Engineer: What is the target?

Analyst: A bacterial transposase of the IS200/IS605 family. The site spans a strand surface and the neighbouring helices.

Engineer: The target sequence is: MDYRYGSHTVYQIEYHFVWVTKYRYKVLQGEVALRVRELVRQTCEAFEIRIVKGVVSSDHVHILVSAPPELAPSEIMRRLKGRTASKLFEEYSHLKKRFWGRHLWARGYFCATVGQMTEEMIKQYLEHHFEPSRDDNFRAEPPSRDAS

The starting nanobody is: QVQLVESGGGLVQAGDSLRLSCAASGRTLSGAIMGWFRQALGKEREFVAVIWWDLGVPYYTDSVKGRFTISRDNAKNTVYLQMNSLKPEDTAVYYCARYDIDVDDGDYMRLGFKYWGQGTQVTVSS

Structure prediction before any mutation:
Amino acid sequence: MDYRYGSHTVYQIEYHFVWVTKYRYKVLQGEVALRVRELVRQTCEAFEIRIVKGVVSSDHVHILVSAPPELAPSEIMRRLKGRTASKLFEEYSHLKKRFWGRHLWARGYFCATVGQMTEEMIKQYLEHHFEPSRDDNFRAEPPSRDAS
Amino acid sequence: QVQLVESGGGLVQAGDSLRLSCAASGRTLSGAIMGWFRQALGKEREFVAVIWWDLGVPYYTDSVKGRFTISRDNAKNTVYLQMNSLKPEDTAVYYCARYDIDVDDGDYMRLGFKYWGQGTQVTVSS
Repeated sequence: MDYRYGSHTVYQIEYHFVWVTKYRYKVLQGEVALRVRELVRQTCEAFEIRIVKGVVSSDHVHILVSAPPELAPSEIMRRLKGRTASKLFEEYSHLKKRFWGRHLWARGYFCATVGQMTEEMIKQYLEHHFEPSRDDNFRAEPPSRDAS
Repeated sequence: QVQLVESGGGLVQAGDSLRLSCAASGRTLSGAIMGWFRQALGKEREFVAVIWWDLGVPYYTDSVKGRFTISRDNAKNTVYLQMNSLKPEDTAVYYCARYDIDVDDGDYMRLGFKYWGQGTQVTVSS
């Protein structure tokens, strides 16, 4: 073994992650929002993920993180969603009741690396600007609407 | 209904500065990415700058780094593009655009920039 923290520092990847509450319920308020923030910090620290910036909004969480390249984005999200949902349901019975003890978070998430921000946005713009998306060439329905 | 209205374009000389504004209305900008694109006559529309509304974090295309600054004003729901040291090759129609990050079980994330303003002309003479 010839690496130390220097190896992790040299090869960190910065990601934007955004994920939302199931059904877009606006439950991340007051003490719940503060607790989500703390749980995200604890989880990130446990896996050597550094939070560069973040915000907890009423129905979503957005973080900019620096993470080891060995951690896949899906693994980072699985750990964050799992830990926060488990602890929040344990600590806040009204949340557990509201979600019937099931999923606090919607299944999907947004992820983009900082190094890919301009490239990915440019690519997505070019692919959609001049041609219909392959999934929407025939699609008539808009993105899912909020459900109260 | 999302609406984006650009302003601040005009005719200037090389080396001058201009500030573009984009007033956004409709749905909250929380969770959105706002951007500026430009299209020169006879060319394809190109990316200039984006800003993550939640975090205020900006990203730029290489040709404008150090000269252009994107920023936002939460209270006014407005995005700005400060353009310094303008060059004739910056001549274009500038468009404000909005990318919604709507992550749900059945939603698309990859629709790209869905909402566009009508554009404002910037002309830089040599």

Analyst: Numbering runs sequentially along each chain, not by an antibody scheme. Every structure and outcome here is a computed prediction, with no assay behind it.

Engineer: The first step is L55R/L111Y. In CDR2, Leu55 lies against target Lys53, Gly54, Val55 and His62, with a backbone hydrogen bond to Lys53. In CDR3, Leu111 has no steady contact. True or false: predicted binding weakens.

Analyst: True, greatly. No reliable pose emerges. Arginine may be too long and charged for leucine's place, though either mutation could be responsible.

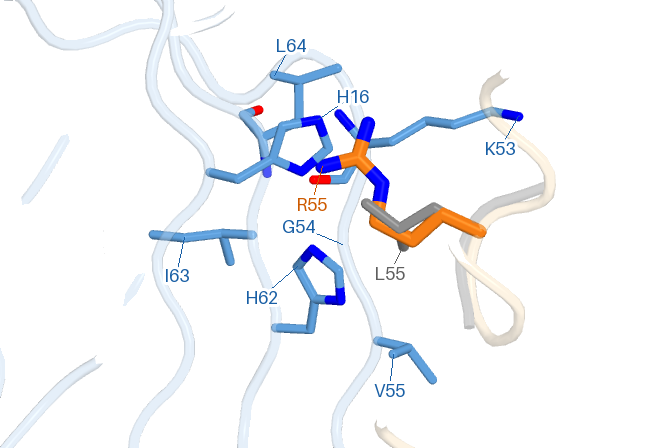
L55R near target Lys53, Val55 and His62, with the old side chain gray, the new one orange and target residues blue. In every panel, a dashed line is a polar contact in that particular model; the text goes by what most predictions agree on, which may be fewer bonds.

Engineer: In CDR3, Asp105 forms a salt bridge with target Lys22 and hydrogen-bonds to target Arg107's backbone; Asp107 has no steady partner. Is D105H/D107N neutral?

Analyst: Yes, predicted binding is about the same, and the start remains the running best. The pose shifts and neither new residue holds a contact, so that salt bridge seems dispensable.

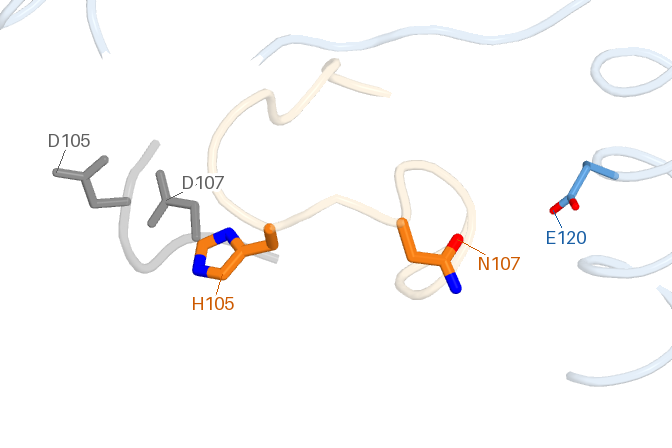
D105H/D107N, with target Glu120.

Engineer: Gly31 in CDR1 grazes target His60, and Phe113 in CDR3 rests on target Met121. How does G31N/F113E alter recognition?

Analyst: Predicted recognition worsens sharply, leaving no dependable pose. Putting a charge against greasy methionine is a plausible cause.

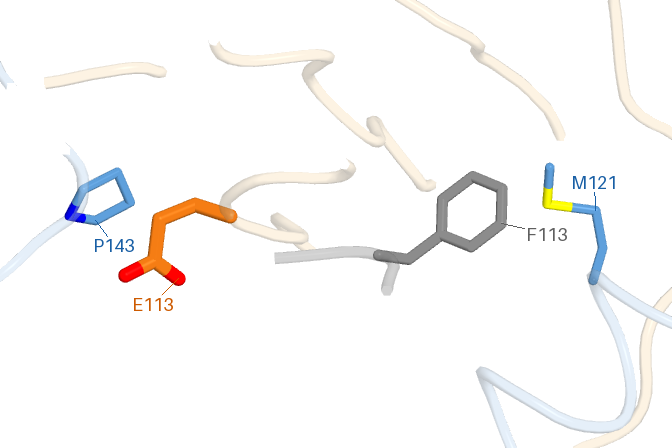
F113E, with target Met121 and Pro143.

Engineer: Trp52 in CDR2 hydrogen-bonds to target His16 and also contacts His62, Phe110 and Met117. Asp104 in CDR3 brushes target Arg24. True or false: W52H/D104Q lowers predicted binding.

Analyst: True, by a lot. The pose shifts and Gln104 meets target Arg24, but His52 keeps only the target histidines. Its smaller, polar ring probably covers the hydrophobic patch poorly.

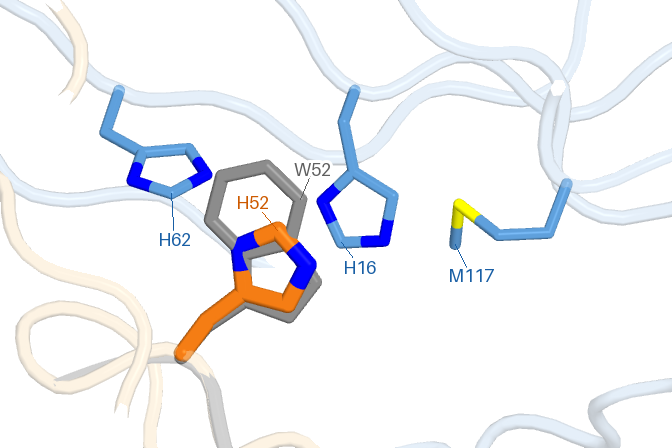
W52H, with target His16, His62 and Met117.

Engineer: Tyr99 in CDR3, like Phe113, leans on target Met121. Is Y99E/F113P neutral?

Analyst: No, it's predicted to be very detrimental, with no trustworthy pose. Both rings leave the methionine, and proline may also distort the loop.

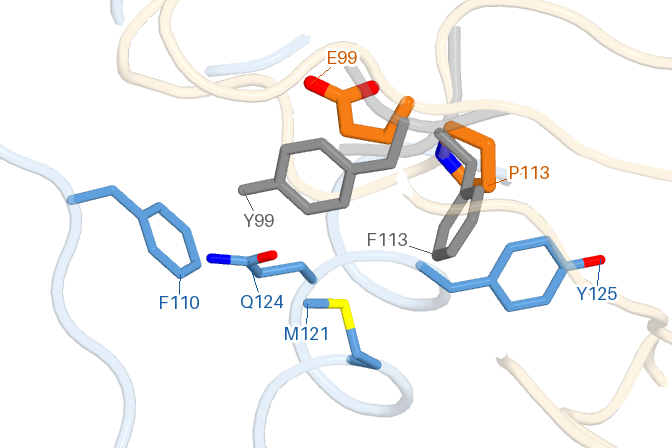
Y99E/F113P, with target Phe110, Met121, Gln124 and Tyr125.

Engineer: In CDR3, Ile101 touches target Val18 and Phe110, while Gly112 skims target Gln124. What does I101V/G112P do to recognition?

Analyst: It worsens in the prediction. Pro112 reaches target His128 in a shifted pose, but Val101 loses target Val18, perhaps because it is shorter.

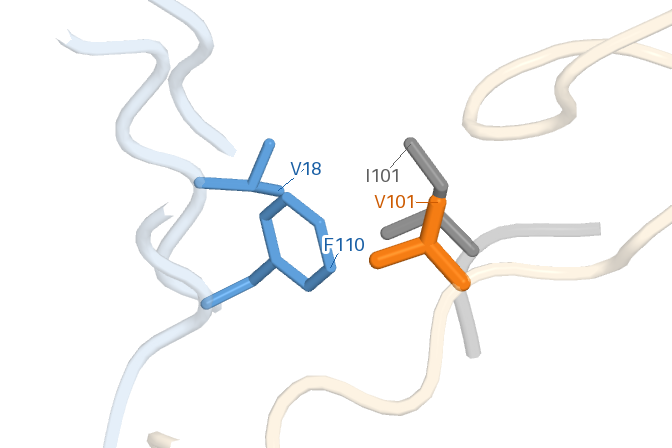
I101V, with target Val18 and Phe110.

Engineer: I101F/V103D changes that isoleucine along with Val103, which nestles against target Val20, Gly108, Tyr109 and Phe110. True or false: predicted binding falls.

Analyst: True, steeply. Phe101 keeps isoleucine's partners, but the pose moves and Asp103 trades valine's for target Arg24. That largely nonpolar patch likely disfavors a charge.

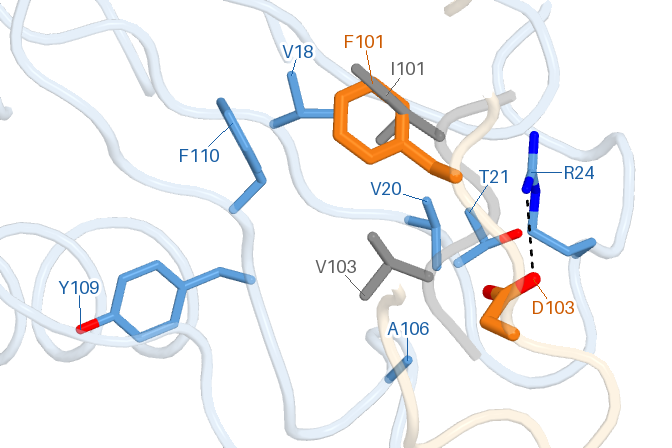
I101F/V103D, with target Val18, Val20, Arg24, Tyr109 and Phe110.

Engineer: Tyr59 in CDR2 hydrogen-bonds to target His16 and touches Val114 and Met117; Leu111 has no firm partner. Is Y59L/L111V neutral?

Analyst: No, predicted binding is far worse, and no pose is convincing. Leucine lacks tyrosine's reach and hydroxyl, which may explain it.

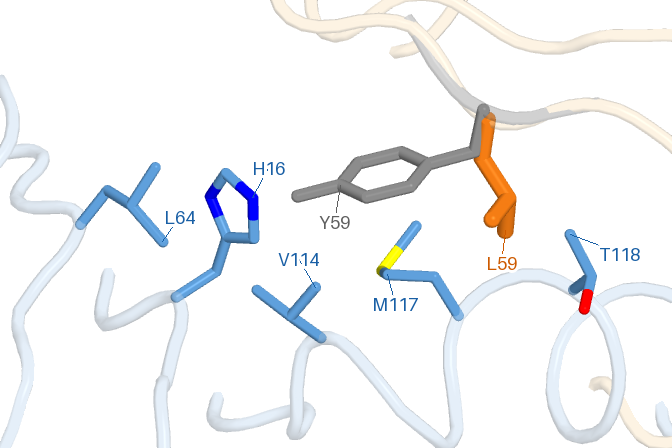
Y59L, with target His16, Val114 and Met117.

Engineer: How does L111M/G112D affect recognition? Of those residues, only Gly112 has even a faint contact, with target Gln124.

Analyst: Predicted recognition is much poorer, with no settled pose. The old contacts don't explain that; aspartate might fit badly beside the target helix.

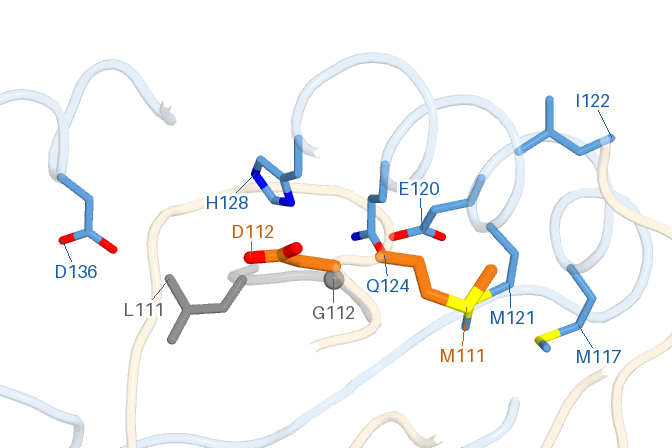
L111M/G112D, with target Met117, Glu120, Met121, Gln124 and His128.

Engineer: Asp54 in CDR2 touches target Val55 and hydrogen-bonds to His60, which the binder's Gly31 grazes. True or false: G31A/D54V weakens predicted binding.

Analyst: True, markedly. The pose shifts, and Ala31 still only grazes the histidine. Val54 keeps target Val55 but cannot make the hydrogen bond, a likely cost.

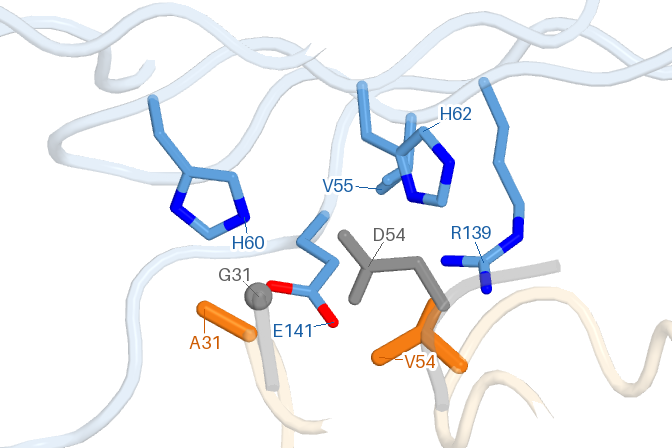
G31A/D54V, with target Val55, His60 and His62.

Engineer: In CDR3, Asp104 and Arg110 lightly touch target Arg24 and Gln124, respectively. Is D104I/R110Q neutral?

Analyst: No, it's modelled as detrimental. Ile104 brushes target Pro142 and Pro143, and Gln110 holds nothing. The binder shifts, with Phe47 losing target Thr118 and Tyr59 losing target Met117, so the cost may be indirect.

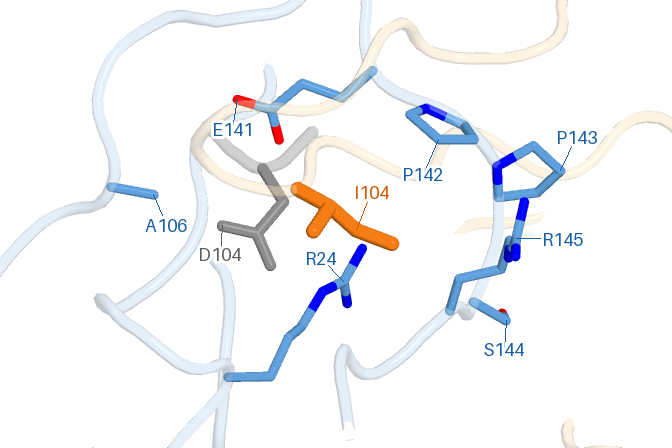
D104I, with target Arg24, Pro142 and Pro143.

Engineer: Leu55 lies along the target strand at Lys53 to Val55, and Asp102 in CDR3 forms a salt bridge with target Arg24. How does L55F/D102N change recognition?

Analyst: Predicted recognition deteriorates badly, and the pose is uncertain. Crowding by the ring or loss of the charge pair could each be responsible.

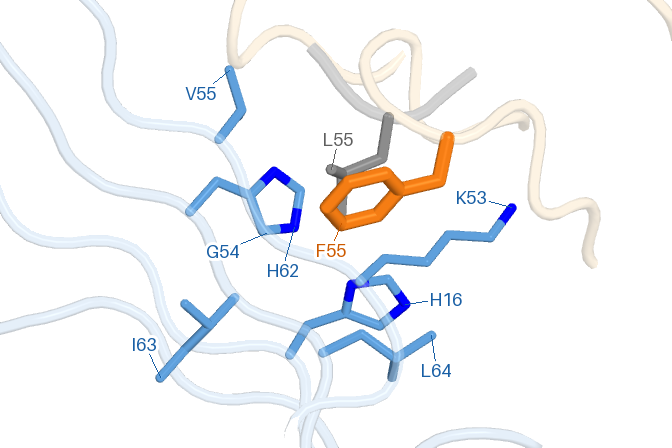
L55F, with target Lys53, Gly54, Val55 and His62.

Engineer: Val50 in CDR2 has no steady contact, and Asp54 touches target Val55 and bonds to His60. True or false: V50I/D54Y reduces predicted binding.

Analyst: True, substantially. Ile50 just reaches target Met117, and CDR3's contacts rearrange. Like valine earlier, Tyr54 keeps target Val55 but loses the His60 bond, suggesting that this bond matters.

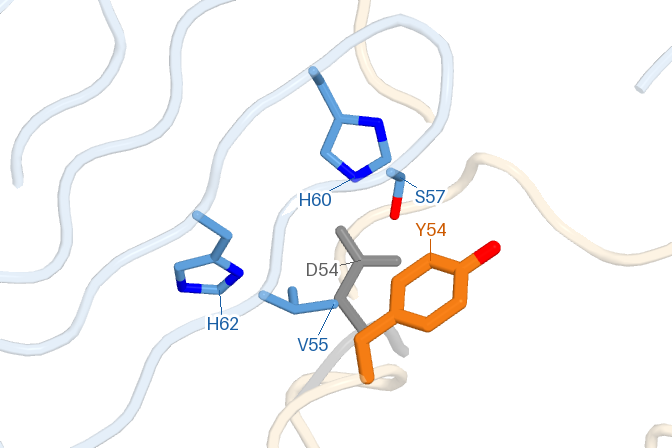
D54Y, with target Val55, His60 and His62.

Engineer: Trp52 covers target His16, His62, Phe110 and Met117, while Tyr108 in CDR3 has no regular partner. Is W52Q/Y108T neutral?

Analyst: No, the prediction is far worse. In a shifted pose, Thr108 skims target Arg107. Gln52 hydrogen-bonds to both target histidines but loses Phe110, so polar bonds apparently don't replace a hydrophobic ring.

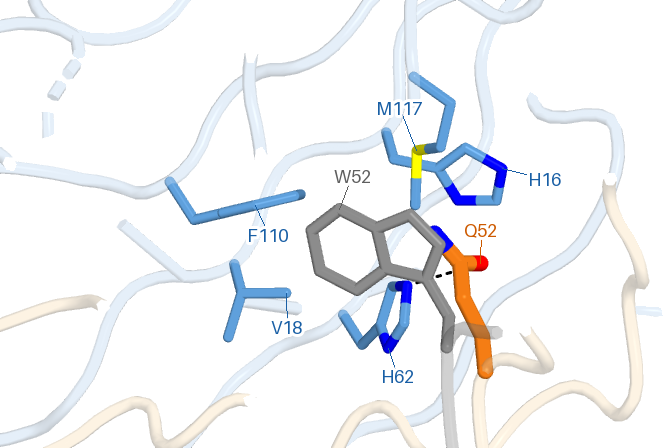
W52Q, with target His16, His62, Phe110 and Met117.

Engineer: What about recognition with L55S/G112E? Leu55 rests on the target strand and His62, and Gly112 is close to target Gln124.

Analyst: It's predicted to suffer heavily, with no credible pose. Serine probably leaves the strand uncovered, and an acid at binder position 112 may also hurt.

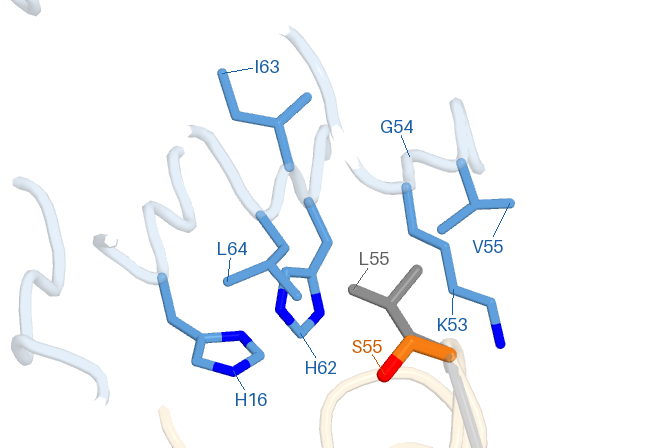
L55S, with target Lys53, Gly54, Val55 and His62.

Engineer: W52F/D105R replaces the tryptophan bonded to target His16 and the aspartate paired with target Lys22. True or false: predicted binding drops.

Analyst: False; it improves, and this becomes the running best. Phe52 loses the hydrogen bond but keeps target His16, His62, Phe110 and Met117. Arg105 only brushes target Tyr109. As the pose shifts, Val103 gains a backbone hydrogen bond to that tyrosine and Leu55 reaches target Leu64. A nonpolar ring seems sufficient at position 52, though neither mutation can take sole credit.

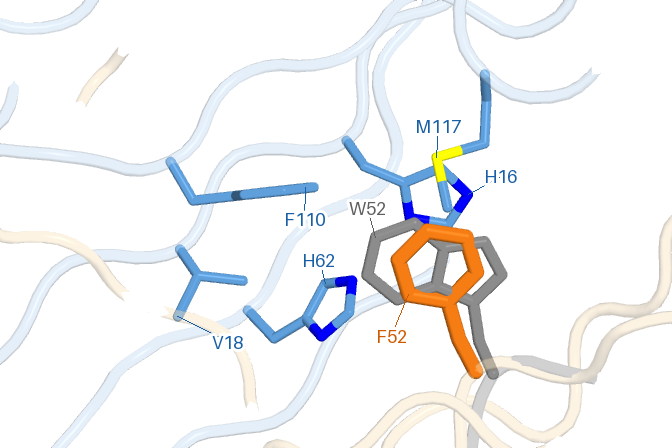
W52F, with target His16, His62, Phe110 and Met117.

Engineer: On that design, Leu55 contacts the target strand, His62 and Leu64, while Tyr59 bonds to target His16 and touches Val114. Is L55Q/Y59K neutral?

Analyst: No, predicted binding is far below the running best, without a reliable pose. Flexible polar side chains probably cover these surfaces poorly.

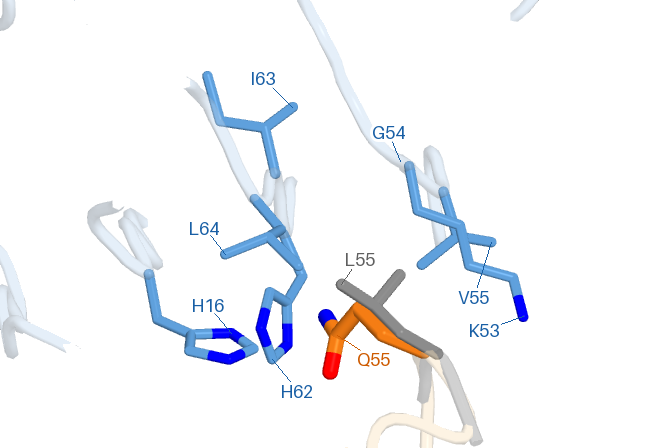
L55Q, with target Lys53, Val55, His62 and Leu64.

Engineer: Still with W52F/D105R in place, Gly31 grazes target His60, and Gly112 grazes target Gln124 and His128. How does G31L/G112Y alter recognition?

Analyst: Predicted recognition improves, and both mutations are kept. Leu31 settles against target His60 and Tyr112 against target His128, although Leu55 loses target Leu64. Large, uncharged side chains plausibly cover histidine faces that glycine leaves bare.

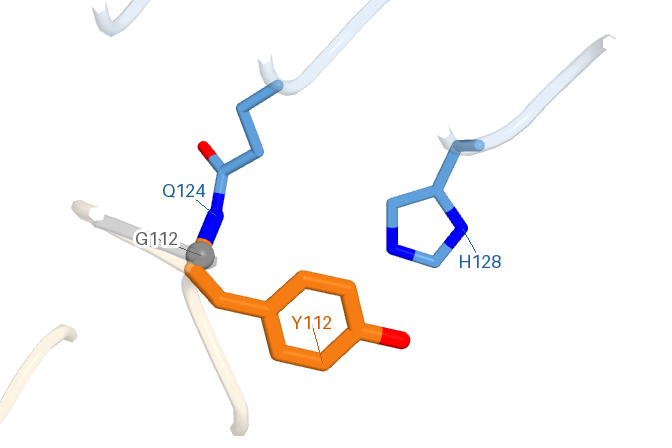
G112Y, with target Gln124 and His128.

Engineer: Which design is best overall?

Analyst: The one with G31L/W52F/D105R/G112Y, predicted to bind far better than the start, with a confidently modelled interface. Its sequence is: QVQLVESGGGLVQAGDSLRLSCAASGRTLSLAIMGWFRQALGKEREFVAVIFWDLGVPYYTDSVKGRFTISRDNAKNTVYLQMNSLKPEDTAVYYCARYDIDVDRGDYMRLYFKYWGQGTQVTVSS

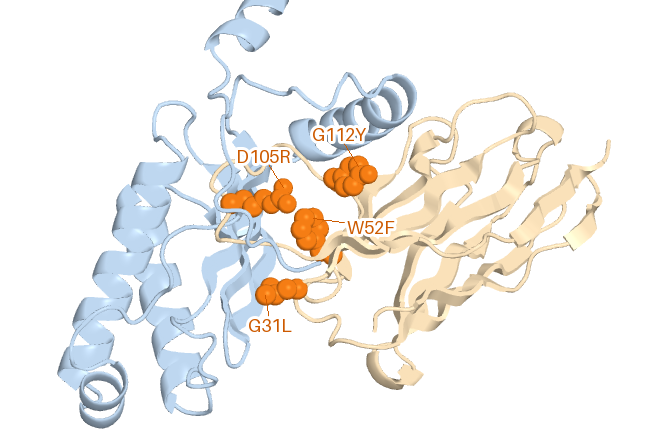
The final complex, with the target pale blue, the binder pale orange and the side chains that differ from the start as orange spheres.

Engineer: What does this target want from a binder?

Analyst: The predictions favor broad hydrophobic coverage with a few well-placed polar bonds. In CDR2, that means a hydrophobic ring at 52 over target His16, His62, Phe110 and Met117, aspartate at 54 bonding to target His60 and His62, leucine at 55 along the strand, and tyrosine at 59 bonding to target His16.

In CDR3, they favor Ile101 and Val103 on the nonpolar patch around target Val18, and Leu111 and Phe113 against target Met121, which the framework's Phe47 also contacts. At the edges, Leu31 and Tyr112 cover target His60 and His128, and Arg110 pairs with target Glu127. The binder's Asp105 appears replaceable.

The predictions argue against polar replacements at binder positions 52 and 55, acids at 99, 103, 112 and 113, and giving up Asp54 or Tyr59. Even phenylalanine at 55 appears in a much poorer design. Since every step pairs two mutations, each preference for a single position remains an inference.